# Side-chain changes in a minibinder against a bacterial VOC family protein

The binder covered a helix of its target, a bacterial VOC family protein, and the loop that follows it. The helix offered charged side chains around a tyrosine and a valine, while the loop offered backbone groups for hydrogen bonding.

Target sequence: MRNQPEQNTVKGRIGSINHLRLTVTDIPTAERFYSPLMRFMGYELSGREKDRLAWVKRSGSGVFWLILSAARRDREPARHDLLSPGFHHLAWNADDRDQVDELYRLLVESGATVLDAPAEYDYEPGYYAVFFTDPDGMKLEFVHVPERLRSI

Starting minibinder, 77 residues: MSLKEQVDELAEKLKKGEAESIKVELQNHTHRIFNKNGKVRVHQRKKEEDGIRERIIRPTDILFRFYVEVYLKQQAQ

Predicted structure:
Amino acid sequence: MRNQPEQNTVKGRIGSINHLRLTVTDIPTAERFYSPLMRFMGYELSGREKDRLAWVKRSGSGVFWLILSAARRDREPARHDLLSPGFHHLAWNADDRDQVDELYRLLVESGATVLDAPAEYDYEPGYYAVFFTDPDGMKLEFVHVPERLRSI
Amino acid sequence: MSLKEQVDELAEKLKKGEAESIKVELQNHTHRIFNKNGKVRVHQRKKEEDGIRERIIRPTDILFRFYVEVYLKQQAQ
């Protein structure tokens, strides 16, 4: 009797994103924007330095860090240009439409720049999202995508 | 009348088609909320773009009460 499935095959961590590191022009300004956003999404502050911030979220599928680093100071501040090759935008998952709506309320009340108010998109049935920017013009998205059940 | 009571009253009138449309001005969007054919609708306009996106909003959606509340706060200013 020797047919024991290896428990490691259930982990599913290969290829998962461990962290994303963004460069921001002003750490205090970024902290004011990102802290309530990350807290809303269930992240915990894991690092706070003069030129660096980090938040971490642990889940059943692993761990993820968002890391912010200070931009160079010897040039004019640059805005993010999503139309150039490189980073276009980042999207986080919401469990339902109510979470998308609630984040929108937080964004409006805090004076954040909302690019597109919550709406449905034809990408998939029930795709419901809000689009906004950080202080440097980094495009961000918070999205609910309903799970599809096979009808048969 | 309290803000909460004003929100309740206007929200109910909008649901019943008994109120004029309301207009909510936000940083990057203008929203017009109105009843047409028994359904509450929102016309969403991005201020830097032409065109309007229409969507149906359910009376139970938190954005319905949020838009009514913002409208009333803006009228008080």

Structures and effects alike came from computational assessment of the interface, not from experiment. Each variant was made from, and compared with, the best design so far, called the baseline.

## F66E

The predicted outcome of F66E was no real change in binding. In the binder's second helix, F66 had rested against target R105 and V108. Glutamate kept only the R105 contact and sat near the like-charged target E109. New hydrogen bonds from binder Q27 to the target backbone may have offset these costs. F66 stayed.

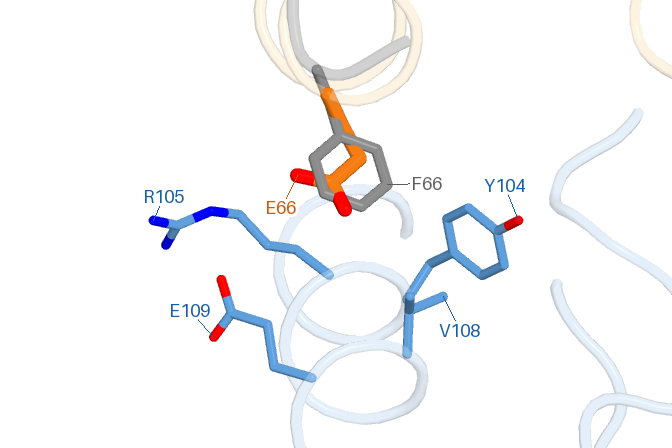
F66E, with the old side chain in gray, the new one in orange, and target Y104, R105, V108 and E109 in blue. Throughout, dashed lines are the polar contacts of just the one model drawn; a bond that most other predictions lack is treated as absent in the text.

## F66Y

The F66Y variant looked like a worse binder than the baseline in the prediction. Tyrosine added only a hydroxyl to the ring that had met target R105 and V108, but the variant could not be placed reliably, so no contacts explained the loss. It was dropped.

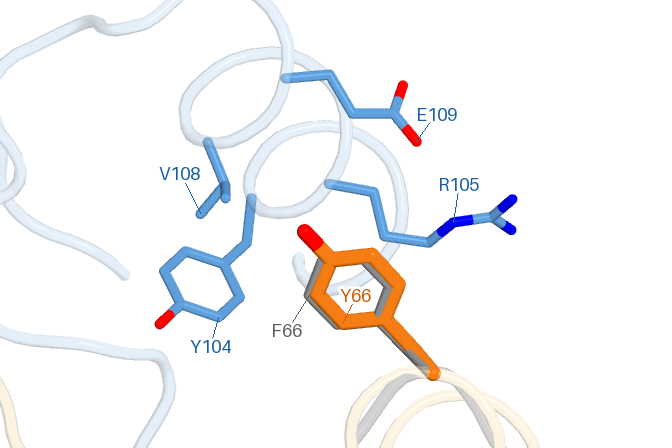
F66Y laid onto the baseline's pose, beside target Y104, R105, V108 and E109.

## D61N

With D61N introduced, binding was predicted to improve greatly. Binder D61, in a loop, had made no lasting target contact, whereas asparagine hydrogen-bonded to target D98 and D101. An amide can donate hydrogen bonds where a charged carboxylate cannot, so the change probably turned repulsion from this acidic patch into attraction. D61N was carried forward.

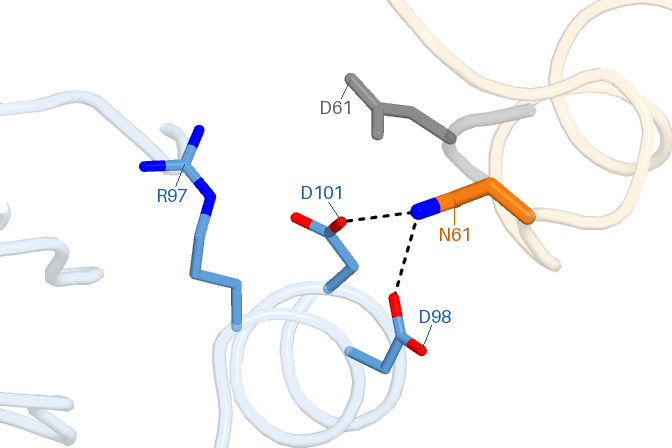
D61N beside target R97, D98 and D101.

## Y67W

For Y67W, binding was expected to decrease sharply relative to the baseline. Both rings, on the second helix, lay against target Y104. With tryptophan, however, binder H31 lost its hydrogen bond and packing with Y104, suggesting that the larger ring disturbed that arrangement. New contacts elsewhere did not compensate, and Y67 stayed.

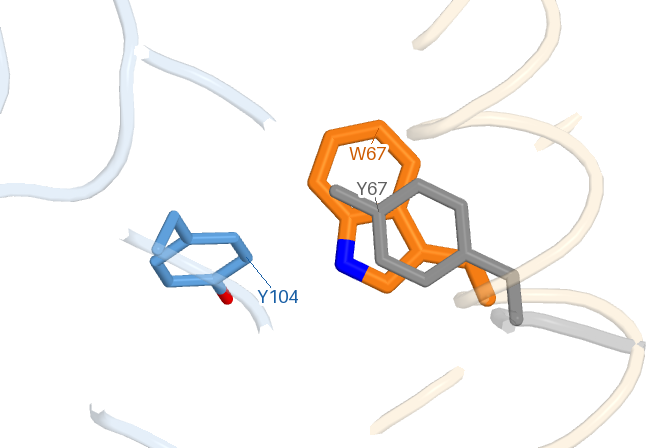
Y67W beside target Y104.

## N28W

After N28W, the modelled binder held the target about as tightly as the baseline did. This loop position traded hydrogen bonds to the backbone of target V114 and L115 for packing against T113. The binder shifted, losing its H31 contacts with target Y104 but gaining a salt bridge from R53 to target D116. Gains and losses apparently balanced, and N28 stayed.

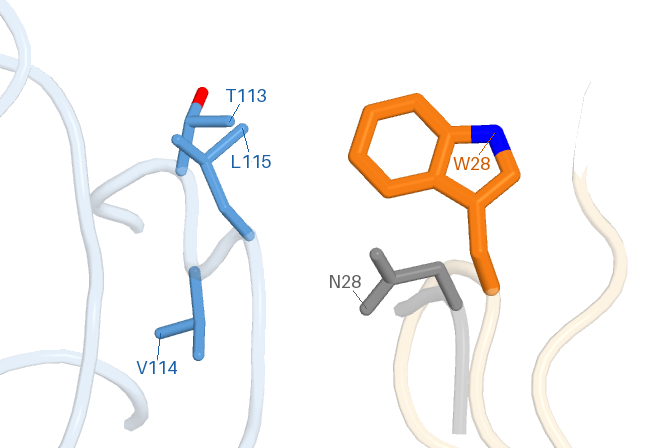
N28W beside target T113, V114 and L115.

## L26I

The computed outcome of L26I was a gain in binding. On the binder's first strand, both side chains leaned on target V108. Isoleucine branches close to the backbone and generally suits strands, which may have helped, but no new contact accounted for the gain. L26I joined D61N in the baseline.

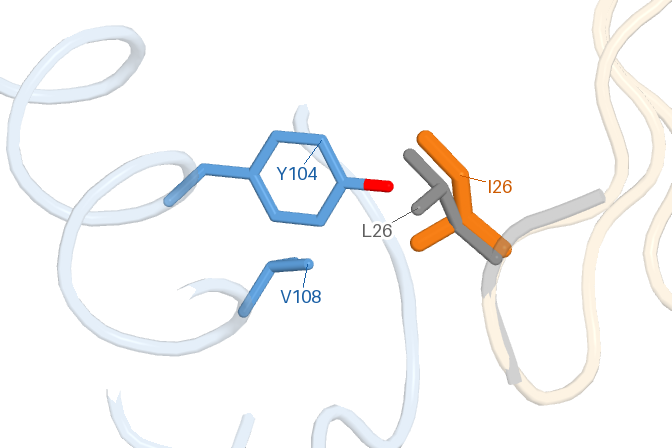
L26I beside target Y104 and V108.

## Q27E

The Q27E variant was modelled as a worse binder than the baseline. From a binder loop, Q27 had hydrogen-bonded to the backbone of target A112 and V114, and glutamate kept only the V114 bond. Losing the amide's hydrogen-bond donor was a plausible cause. Q27 stayed.

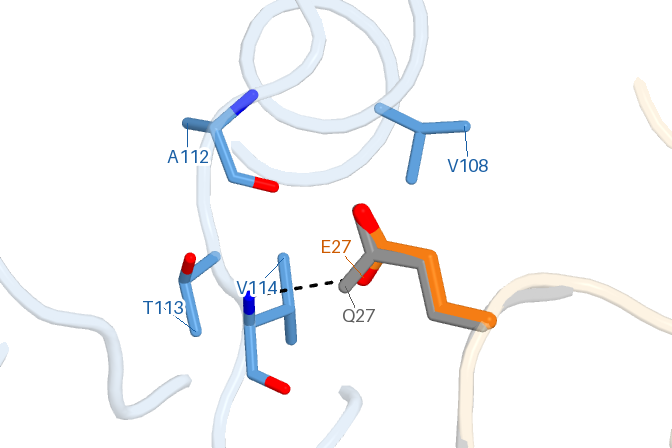
Q27E beside target V108, A112, T113 and V114.

## I26Y

With I26Y introduced, binding was predicted to weaken greatly. Isoleucine had sat against target V108, but no trustworthy placement emerged for the tyrosine variant. A site that accepted leucine and isoleucine may have lacked room for the ring, though there were no contacts to confirm this. I26 stayed.

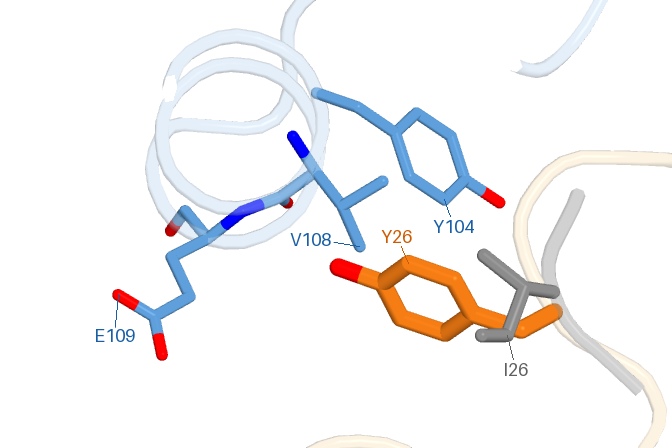
I26Y laid onto the baseline's pose, beside target Y104, V108 and E109.

## R53K and I62T

Once R53K and I62T were made together, binding was expected to increase relative to the baseline. On the fourth strand, binder R53 had lain against target A119 and Y121 and hydrogen-bonded to the E120 backbone, whereas lysine only grazed A119 and Y121. On the second helix, binder I62 had pressed against target D101, E102 and R105. Threonine kept the R105 packing and hydrogen-bonded to E102 and R105.

A small polar side chain plausibly suited those charged neighbours, but neither change was tested alone, so neither could take the credit. Both were carried forward.

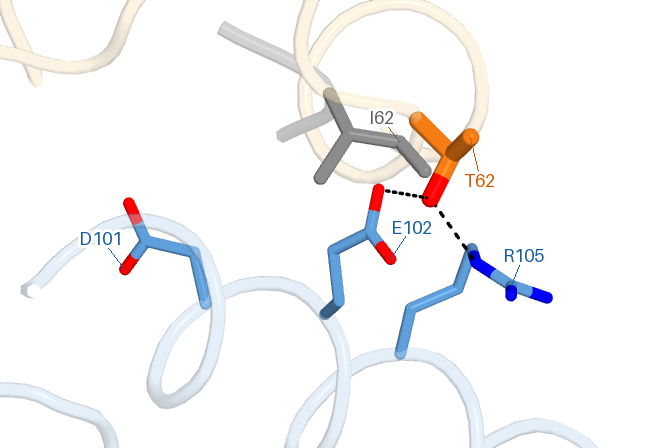
I62T beside target D101, E102 and R105.

## L63Y

After L63Y, the modelled binder held the target far more loosely than the baseline did. On the second helix, L63 had nestled against target D101, Y104 and R105, while tyrosine met D101 and P118. The binder moved, and its H31 lost contact with target Y104. The ring was probably too bulky for leucine's place, and L63 stayed.

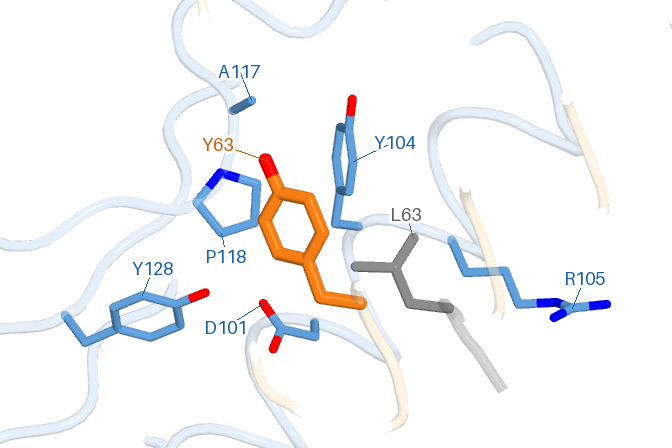
L63Y beside target D101, Y104, R105, A117, P118 and Y128.

## E9L and R65K

The predicted outcome of E9L with R65K was a loss of binding. These positions, on the binder's first and second helices respectively, made no lasting target contact before or after. Binder R55 lost its packing against target P118, but the contacts gave no direct explanation. The pair was dropped.

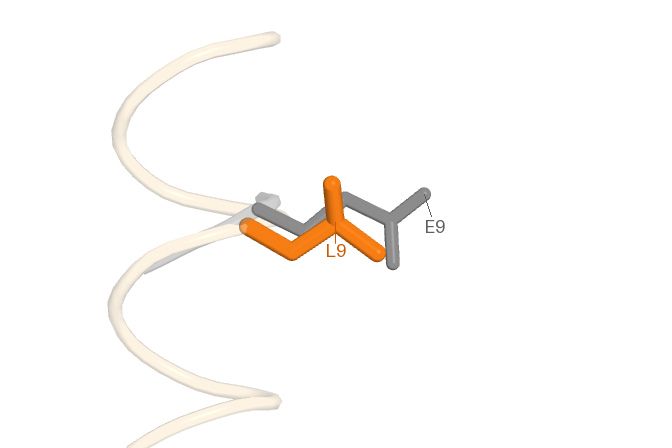
E9L, with no target residue close enough to be drawn.

## E9L

The E9L variant looked neither better nor worse than the baseline in predicted binding. Neither glutamate nor leucine engaged the target, and E9 stayed. This pointed to R65K, alone or in combination with E9L, as the source of the previous loss.

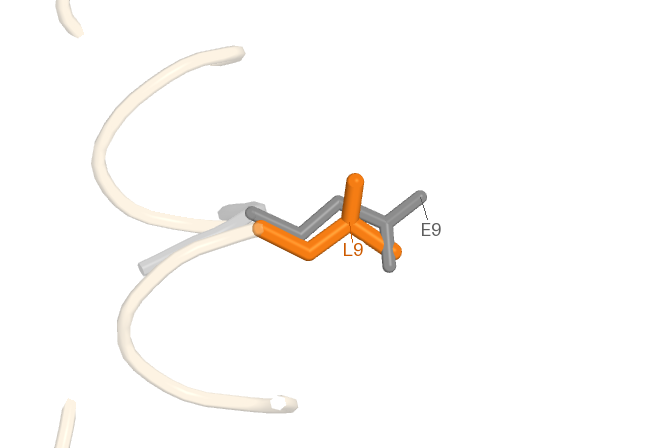
E9L, with no target residue near enough to show.

## F34Y

With F34Y introduced, binding was predicted to stay about the same. Neither ring, on the second strand, made a persistent target contact. The binder nevertheless shifted, trading a salt bridge between its R55 and target D101 for one between its K53 and target D116, perhaps an even exchange. F34 stayed.

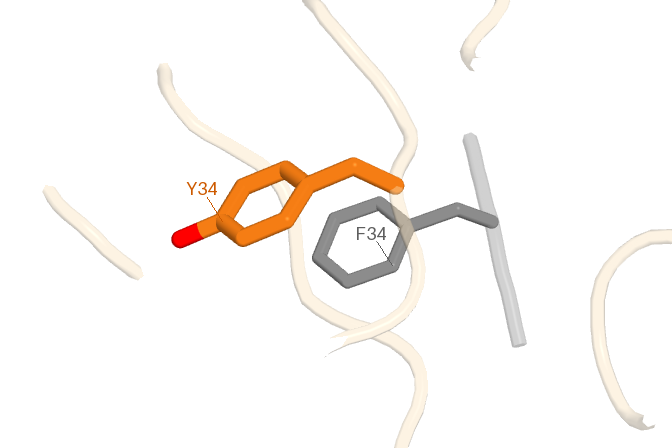
F34Y, with no target residue close enough to be drawn.

## F66H

For F66H, binding was expected to fall far below the baseline. F66 had covered target R105, V108 and E109, whereas histidine met Y104, R105 and V108. The binder shifted, losing its H31 contacts with target Y104 and its R55 salt bridge to target D101. Since glutamate had been tolerated here in the starting design, this rearrangement seemed a likelier cause than polarity alone. F66 stayed.

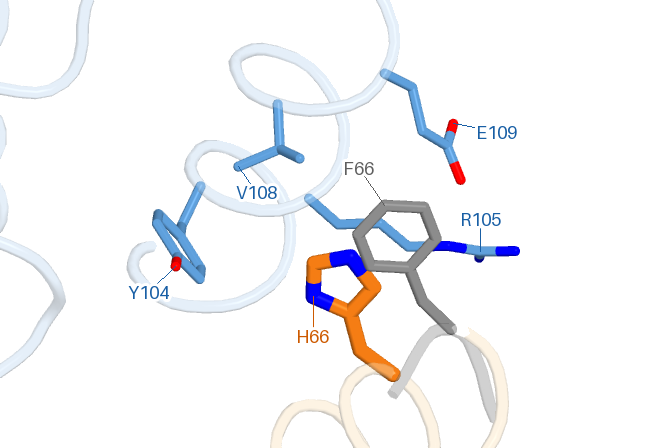
F66H beside target Y104, R105, V108 and E109.

## K53L

After K53L, the binder's predicted hold was much looser than the baseline's. Lysine had only brushed target A119 and Y121, and leucine brushed A119, too small a difference to explain the loss. The positive charge shared by lysine and the original arginine may have mattered near this acidic target loop. K53 stayed.

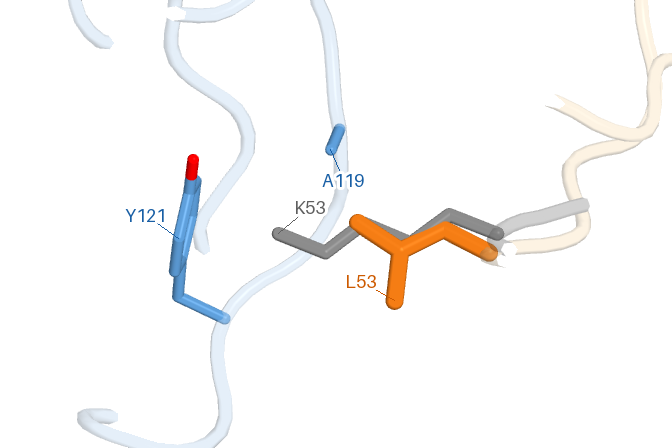
K53L beside target A119 and Y121.

## T62Y

The computed outcome of T62Y was a large loss of binding. Threonine's hydrogen bonds to target E102 and R105 gave way to packing against E102 alone, and neighbouring binder L63 also lost contact with R105. The long ring probably could not put its hydroxyl where threonine's had been. T62 stayed.

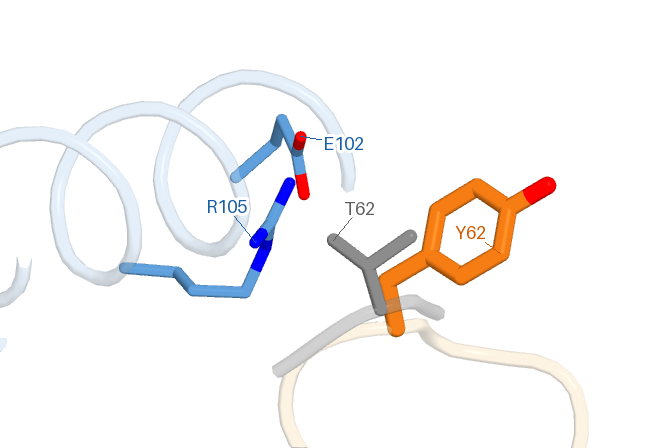
T62Y beside target E102 and R105.

## The final design and what the target wants

The best design carried L26I, R53K, D61N and I62T. It was predicted to bind far better than the starting design, with a confidently modelled interface.

Final sequence: MSLKEQVDELAEKLKKGEAESIKVEIQNHTHRIFNKNGKVRVHQRKKEEDGIKERIIRPTNTLFRFYVEVYLKQQAQ

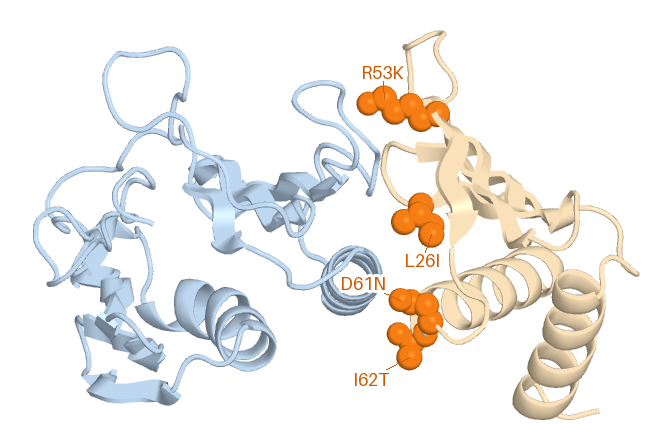
The final complex, with the target in pale blue, the binder in pale orange, and side chains that differ from the start as orange spheres.

Along the target helix, the predictions favored small, neutral hydrogen-bonding side chains facing the charged patch: binder N61 at target D98, and T62, adopted together with K53, at target E102 and R105. Binder R55 and R58 added salt bridges to target D101 and D98, respectively. Nonpolar packing came from binder I26, L63 and F66 around target Y104, R105 and V108, while binder H31 hydrogen-bonded to Y104.

Along the target loop, the favored design bonded to the backbone through polar residues at binder positions 27, 28, 29, 44, 46 and 55, although N28 proved replaceable. Binder K46 also paired with target D116.

The predictions argued against acidic side chains at binder positions 27 and 61, leucine at 53, tyrosine or histidine at 66, and added aromatic bulk at 26, 62, 63 and 67.